The target was the N-terminal MTTase domain of RimO, the ribosomal protein uS12 methylthiotransferase, from Alkaliphilus oremlandii. The binder was a 126-residue nanobody (VHH), numbered here sequentially along the chain rather than by an antibody scheme.

Target sequence: MNVGFISLGCSKNLVVTEEIIGLFKSNHFNIVNKKEDAEIIVINTCGFIESAKQEAINTILEMAKLKNNKCKYLIVAGCLVQRYKKELEKAIPEVDLFISISEYKQIWKEIENLLD

Starting nanobody: QVQLQESGGGLVQAGGSLRLSCAASGGISLDNGIAWFRQAPGKAREFAAGINVDLDYTDYEDSVKGRFTISRDNAKNTMYLQMNSLKPEDTAVYYCAAAEKDPHSLYFEESKFDYWGKGTQVTVSS

Computed backbone of the complex, before any changes:
């Protein structure tokens, strides 16, 4: 399956995003650059600053539109989820999995459960 | 009784500013979803600006982004639309809207709003 990644905000999120990319690669997923070609979209958020929250929500909504095409799973992780999980689940039902857990082994377990 | 009342509309020169107010009374809560819509002559009513209160998330129609600012004052049970750098294409009747039931949608669909003001005319001359 094709997987696209979006990493928002700070350099800490970039490191976590690269670790999640590594987990998908080691499980034989194909990493794609074009989000329109992705069957799985993963958004890693960083959102304690108001502008970062606005950007993250805007990005999630843009990717939610792709679920009408090739995108089968939309996954949102990171700081925004840690703070707003309940509100986001209510407001954006298109997201299949919100992950507030920062440890990447636990993140992968939840992703595997979603995909199976 | 339950009412939304707009004020602050009028005639303004292009490049000018107006501040619209929307006062809620009769038990209308501005704690769910609130928005401003506008209807230009001969057009359908369209979203202009909105707040998802749970997320404290604001959104704007592309043509007003950076020029309009939606806000609210809970103490006064009032929401505002600050309109700067007005253009002739901003000429419309502006409506405030509030949701009674829980439509915490980030899409600000017209059908999700239960209470509507009567509208206030904004006219921007060139």
């Amino acid at each position: 399956m094709n997987v696209g990644f979006i990493s928002l905000g700070c350099s800490k999120n970039l490191v976590v995003t690269e670790e999640i990319i590594g987990l998908f690669k080691s499980n034989h997923f194909n990493i794609v650059n074009k989000k329109e070609d992705a069957e799985i979209i993963v958004i890693n958020t960083c959102g304690f600053i108001e502008s970062a929250k606005q950007e993250a929500i805007n990005t999630i909504l843009e990717m939610a539109k792709l679920k009408n095409n090739k995108c089968k799973y939309l996954i949102v992780a990171g700081c925004l989820v840690q703070r707003y999980k309940k509100e986001l689940e209510k407001a954006i039902p298109e997201v299949d999995l919100f992950i507030s857990i920062s440890e990447y082994k636990q993140i992968w377990k939840e992703i595997e459960n979603l995909l199976d | 009784q339950v009412q939304l009342q707009e004020s602050g509309g009028g005639l303004v020169q292009a490049g000018g500013s107006l501040r619209l107010s929307c006062a809620a009374s009769g038990g209308i809560s501005l704690d769910n979803g609130i928005a401003w819509f506008r209807q230009a002559p001969g057009k359908a009513r369209e979203f202009a600006a909105g707040i998802n209160v749970d997320l404290d998330y604001t959104d704007y129609e592309d043509s007003v982004k950076g020029r309009f600012t939606i806000s609210r004052d809970n103490a006064k049970n009032t929401m505002y639309l600050q309109m700067n750098s007005l253009k002739p294409e901003d000429t419309a009747v502006y409506y405030c809207a509030a949701a009674e039931k829980d439509p915490h949608s980030l899409y600000f669909e017209e059908s999700k709003f239960d209470y509507w003001g009567k509208g206030t005319q904004v006219t921007v001359s060139s």

The site was mostly helical, covering one stretch of the target from Glu50 to Ala64 and another from Leu80 to Ala91, followed by a loop from Ile92 to Glu94. It mixed hydrophobic side chains such as Ile57, Leu61 and Ile92 with charged ones such as Glu50, Lys90 and Glu94. The starting nanobody met it with residues 54 to 58 of CDR2 and with His104, Leu106 and Tyr107 of CDR3.

All structures and outcomes described here were computed, with each design judged at its predicted interface, and none was measured. Each step mutated the best design so far, called the incumbent, and was compared with it.

The first step, H104E in CDR3, was predicted to be unfavorable. The binder's His104 had packed against target Lys90, and with glutamate there the complex could no longer be modelled with confidence. An acid beside a lysine might have formed a salt bridge, but the prediction gave no support for one. The starting design remained the incumbent.

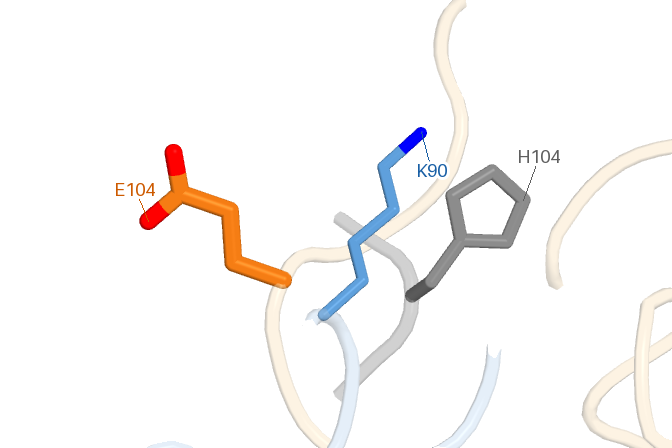
H104E laid onto the earlier pose beside target Lys90, with the old side chain in gray, the new one in orange and target residues in blue. Dashes in these pictures mark polar contacts in a single prediction; the description keeps to bonds found in a majority of the models.

Given S105Y, predicted binding dropped sharply. The binder's Ser105 had only grazed target Ala91, and the tyrosine variant had no reliable pose. A large ring may have been hard to accommodate at this point in CDR3, though there was no structure to confirm it. The mutation was discarded.

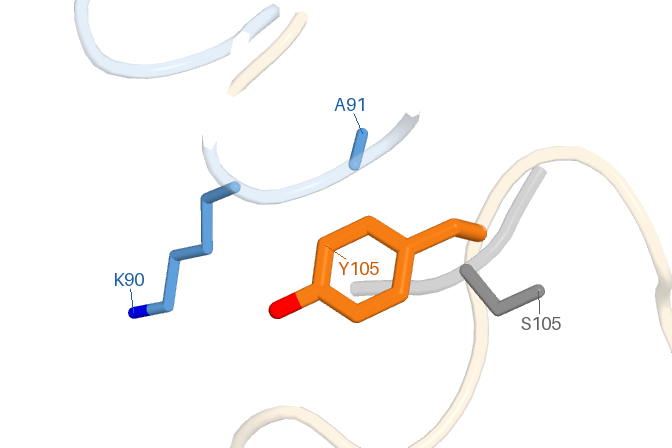
S105Y laid onto the earlier pose, with target Lys90 and Ala91.

L106V was classed as affinity-reducing in the prediction. The binder's Leu106 had rested on a hydrophobic patch formed by target Leu61, Ala91 and Ile92, and the valine variant could not be placed with confidence. Valine is a carbon shorter, and this design may have depended on the longer reach of leucine. Leu106 stayed.

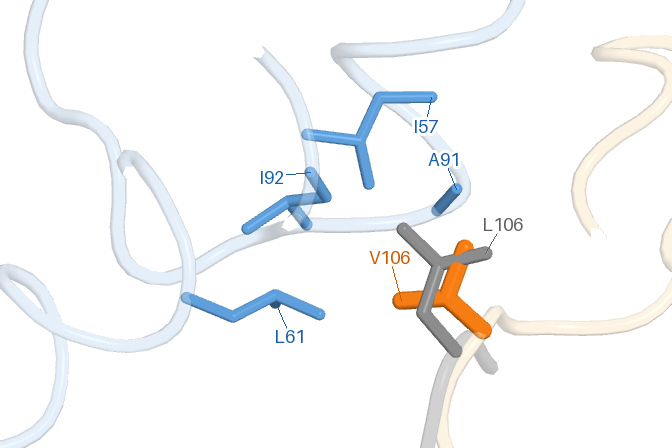
L106V with target Ile57, Leu61, Ala91 and Ile92.

The short version for T58R, H104F and Y107R, made together, was better predicted binding. In CDR2, Arg58 kept the backbone hydrogen bond to target Gln54 but gave up the one made by the threonine side chain. In CDR3, Phe104 only brushed target Lys90 and Ala91. The binder's Tyr107 had packed on target Leu61 and Glu94 and hydrogen-bonded to the latter, whereas Arg107 formed a salt bridge with Glu94. That charge pair was a plausible source of the gain, but the step could not separate the three mutations. All were carried into the new incumbent.

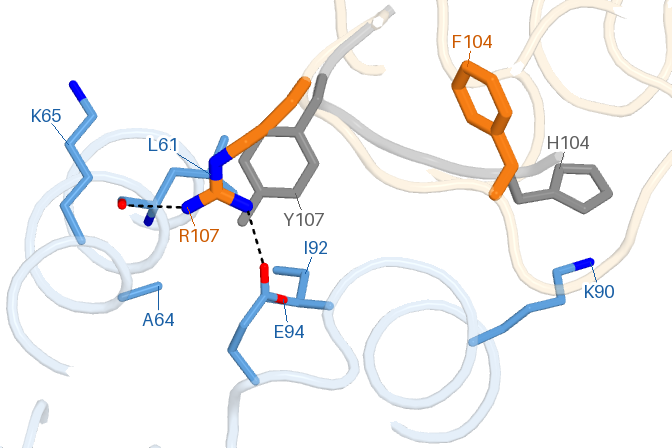
Y107R and H104F, with target residues including Leu61, Lys90 and Glu94.

For the D54E variant, predicted affinity stayed about level with the incumbent. The binder's Asp54, in CDR2, had packed on target Glu87 and formed a salt bridge with Lys90, and the longer glutamate kept only the packing. The binder's Asp102 also lost its packing and salt bridge with Lys90, while Phe104 settled against that lysine. These charge pairs apparently mattered little, or the new packing made up for them. Asp54 was retained.

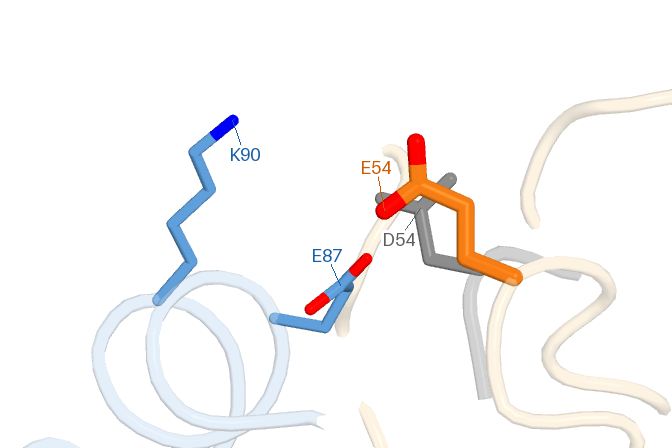
D54E with target Glu87 and Lys90.

The combination of R58N, F104Q and R107Y was predicted to be strongly unfavorable. It yielded no trustworthy pose, so the fate of the incumbent's contacts, including the backbone bond from Arg58 to target Gln54, could not be followed. The mutations removed both the ring at binder position 104 and the positive charge that had paired with target Glu94. Either loss could have mattered, as could the change at 58, and the incumbent stood.

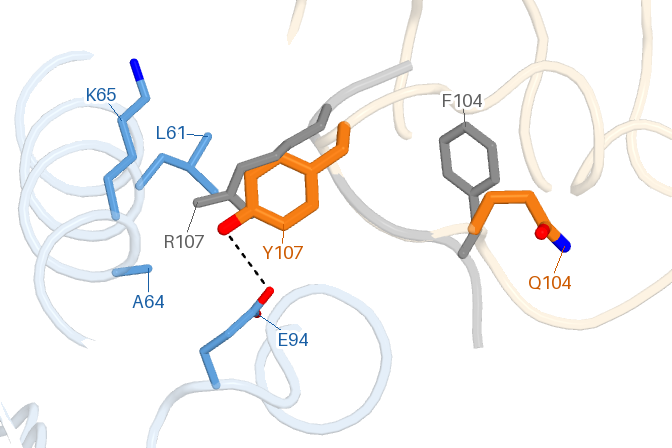
R107Y and F104Q, with target Leu61, Ala64, Lys65 and Glu94.

With S105V, predicted binding rose sharply. The binder's Ser105 had made only glancing contact with target Ala91, and valine made no steady target contact at all, but the interface shifted around it. The binder's Phe104 now packed on target Tyr84 and Glu87, and the backbone of Asp54 hydrogen-bonded to Tyr84. In exchange, the binder's Asp54 and Leu55 left target Glu87, and Leu55 lost its backbone bond to Lys53.

The benefit therefore seemed indirect. A compact, beta-branched side chain restricts the backbone and may have shaped CDR3 so that the neighboring phenylalanine reached the target, which the bulky tyrosine tried earlier need not have done. The Val105 design became the incumbent.

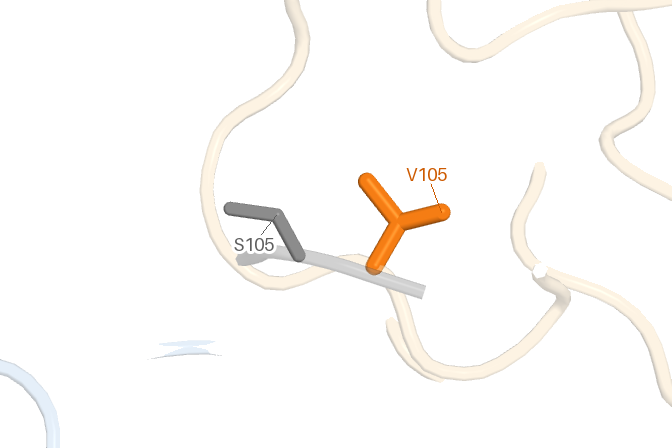
S105V with the old binder laid onto the new pose and no target residue close enough to be drawn.

L106V, made on this incumbent, was classed as roughly affinity-neutral in the prediction. Here the binder's Leu106 had packed on target Ile57, Ala91 and Ile92. Valine held on to both isoleucines but not Ala91, from which the binder's Phe104 also withdrew. The same mutation had hurt the starting design, so the improved interface may have depended less on the extra reach. With nothing gained, leucine stayed.

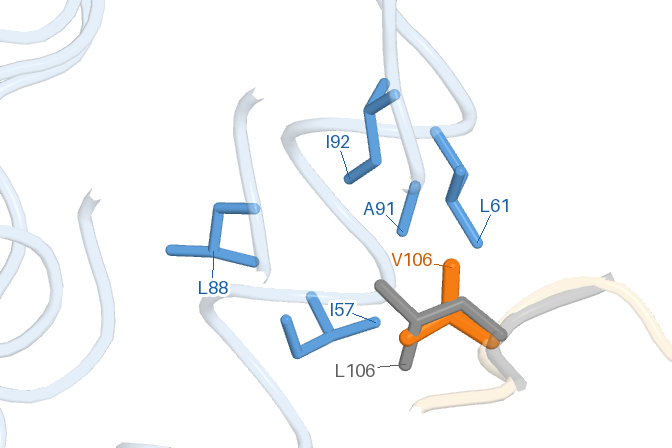
L106V with target Ile57, Leu61, Leu88, Ala91 and Ile92.

For F104K, the short version was much worse predicted binding. The binder's Phe104 had packed on target Tyr84, Glu87 and Ala91, while lysine merely skimmed Lys90 and Ala91. The binder's Asp54 lost its bond to target Tyr84 and Asp102 its salt bridge with Lys90, as CDR2 returned to its older contacts with Glu87 and Lys53. A flexible, charged chain was probably a poor substitute for a flat ring against Tyr84, and it brought a like charge near Lys90. The mutation was rejected.

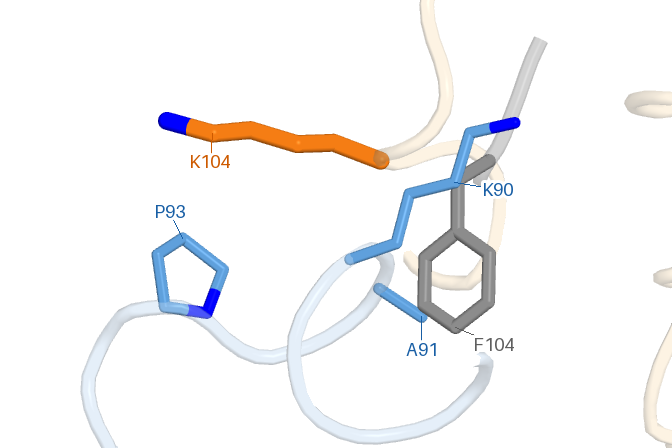
F104K with the old binder laid onto the new pose, showing target Lys90, Ala91 and Pro93.

For the D56P variant, predicted affinity rose relative to the incumbent. The binder's Asp56, in CDR2, had sat close to target Glu50, placing two negative charges together, and proline packed on that glutamate instead. The adjacent Leu55 regained its backbone bond to target Lys53 and packed against it too, although the binder's Phe104 slipped off Ala91. Relief of the repulsion was a likely explanation, perhaps helped by proline stiffening the loop. Pro56 was carried forward.

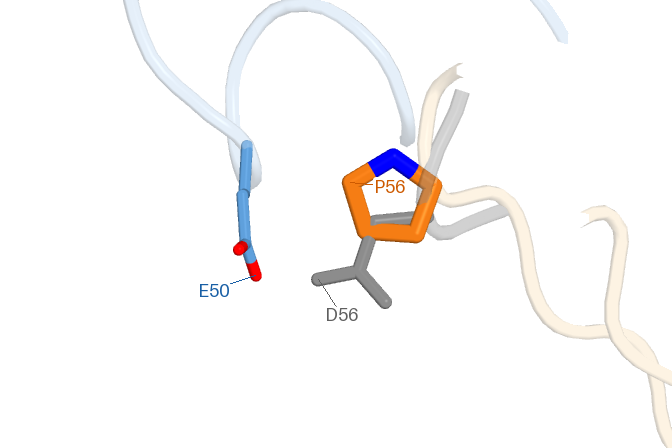
D56P with target Glu50.

D102F had essentially no predicted effect. The binder's Asp102, in CDR3, had packed on target Lys90 and formed a salt bridge with it, whereas phenylalanine found no lasting contact. As with D54E, losing this pair cost little, perhaps because exposed charges are already well satisfied by water. The incumbent kept Asp102.

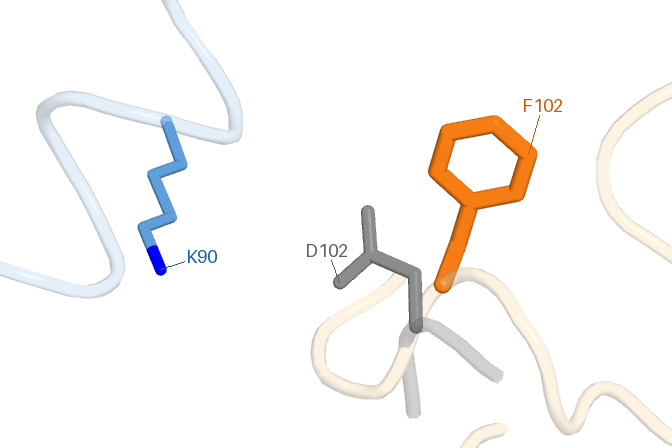
D102F with target Lys90.

Given F104H, which restored the starting residue, predicted binding fell steeply. Histidine still packed on target Glu87 but traded Tyr84 for Lys90. The binder's Asp54 lost its bond to target Tyr84, and Leu55 lost its hold on Lys53. New contacts from the binder's Tyr57 to target Asn58 and Leu61, and from Arg107 to the backbone of Ala91, did not compensate. This step isolated position 104 and suggested that a smaller, more polar ring could not do the work of phenylalanine, which was kept.

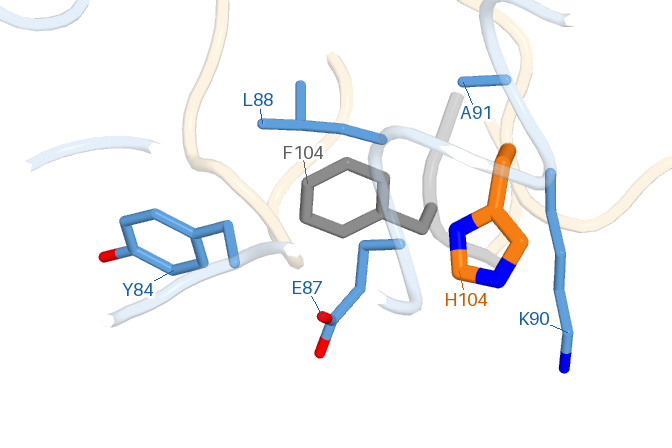
F104H with target Tyr84, Glu87, Leu88, Lys90 and Ala91.

The prediction classed F104L as affinity-reducing. Leucine kept the packing on target Glu87 but not on Tyr84, and the binder's Asp54 again lost its backbone bond to that tyrosine. The penalty was milder than for lysine or histidine. Hydrophobicity thus seemed to supply part of what the position needed, with the broad phenyl ring supplying the rest. The incumbent was unchanged.

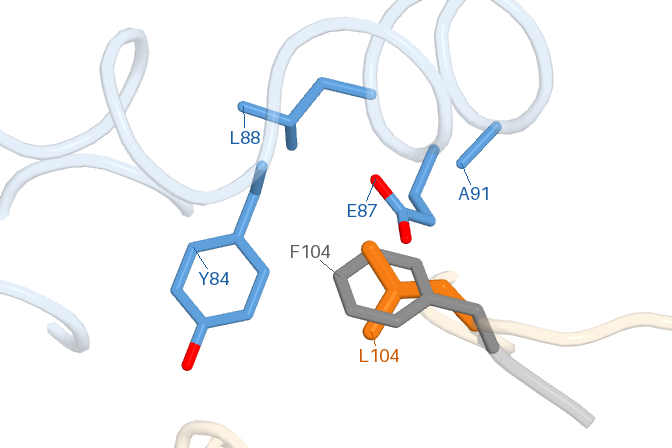
F104L with target Tyr84, Glu87, Leu88 and Ala91.

The short version for P56D, Y57F and R58T, all in CDR2, was worse predicted binding. The binder's Asp56 brought a negative charge back beside target Glu50. Phe57 kept the tyrosine's packing on target Gln54 and Ile57 and added Leu61, but had no hydroxyl to bond with Asn58. Thr58 preserved the backbone bond to target Gln54. Elsewhere in the binder, Leu55 let go of target Lys53 and Arg107 left Leu61, while Phe104 gained Leu88 and Ala91. The result agreed with the earlier benefit of D56P, but the other two mutations could have contributed. None was kept.

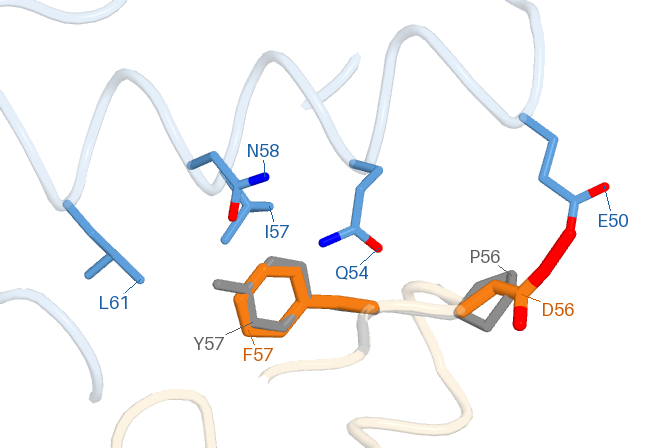
Y57F and P56D, with target Glu50, Gln54, Ile57, Asn58 and Leu61.

For the L55Q variant, predicted affinity fell far below that of the incumbent. The binder's Leu55 had packed on target Lys53, Ile57 and Tyr84, with its backbone bonded to Lys53. Glutamine retained only Tyr84. The binder also lost the contacts from Asp54 to target Tyr84, Asp102 to Lys90 and Arg107 to Leu61, though Phe104 picked up Leu88. A polar amide probably suited this largely nonpolar spot badly, and the spread of the losses suggested that leucine helped to seat both loops. Leu55 stayed.

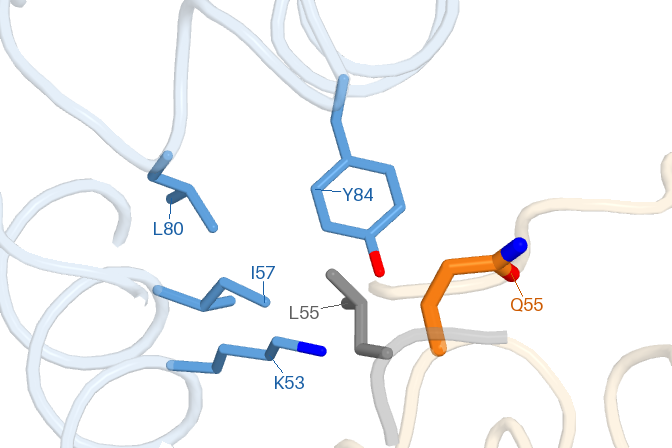
L55Q with target Lys53, Ile57, Leu80 and Tyr84.

E100Q was predicted to have about no effect. Neither glutamate nor glutamine at this CDR3 position of the binder touched the target steadily, so removing the charge probably had little to act on. It was not adopted.

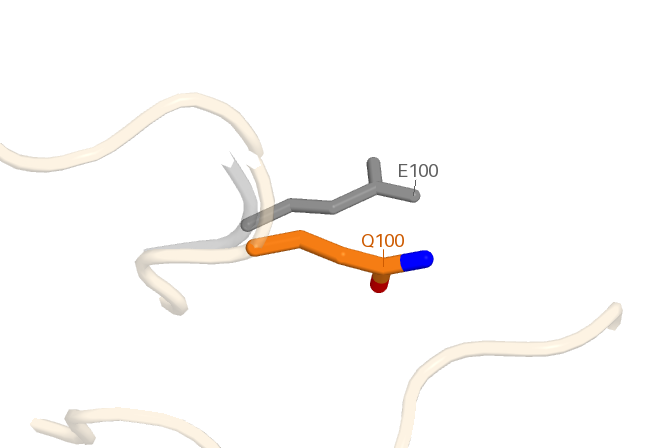
E100Q, with no target residue close enough to be drawn.

With R58I, F104Y and R107F together, predicted binding dropped sharply. No dependable pose emerged to compare with the incumbent, in which Arg58 had bonded to target Gln54, Phe104 had packed on Tyr84 and Glu87, and Arg107 had lain on Leu61 while pairing with Glu94. Phenylalanine at binder position 107 could not form that salt bridge, and tyrosine added a hydroxyl to the ring at 104, but the loss could not be assigned to any one mutation. The set was discarded.

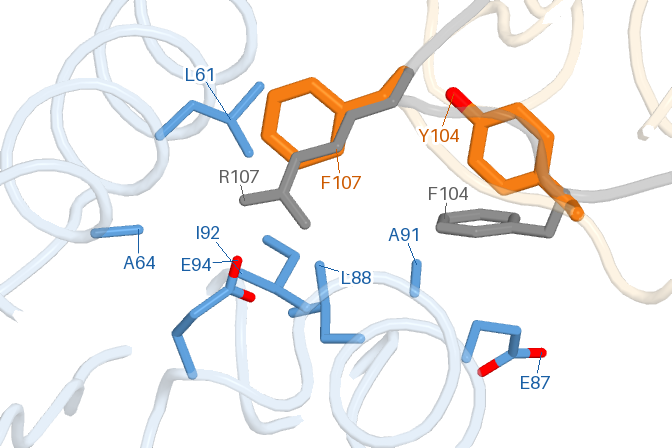
R107F and F104Y laid onto the earlier pose, with target residues including Leu61, Glu87 and Glu94.

The best design overall was the incumbent established by D56P, carrying D56P, T58R, H104F, S105V and Y107R. Its interface was modelled with confidence, and its predicted binding was far better than that of the start.

Final nanobody: QVQLQESGGGLVQAGGSLRLSCAASGGISLDNGIAWFRQAPGKAREFAAGINVDLPYRDYEDSVKGRFTISRDNAKNTMYLQMNSLKPEDTAVYYCAAAEKDPFVLRFEESKFDYWGKGTQVTVSS

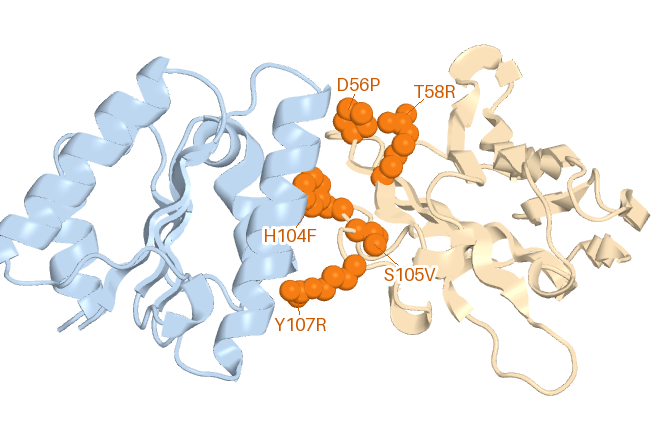
The whole final complex, with the target in pale blue, the binder in pale orange and the side chains that differ from the start as orange spheres.

The predictions favored a binder that met target Tyr84 with nonpolar side chains from both loops: leucine at 55, which also covered Lys53 and Ile57, and phenylalanine at 104, which also covered Glu87. They favored compact valine at binder position 105, apparently to shape CDR3, and uncharged proline at 56 against target Glu50. Binder position 106 suited an aliphatic residue on target Ile57 and Ile92, with leucine the safer choice across designs.

The best model also paired the binder's Arg107 with target Glu94, Tyr57 with Asn58 and the backbone of Arg58 with Gln54, although none of these binder residues was tested alone. Salt bridges to target Lys90 and the charge at binder position 100 appeared dispensable. The predictions argued against an acid facing Glu50, a polar replacement for the binder's Leu55, charged, polar or smaller residues in place of Phe104, and a bulky ring at 105.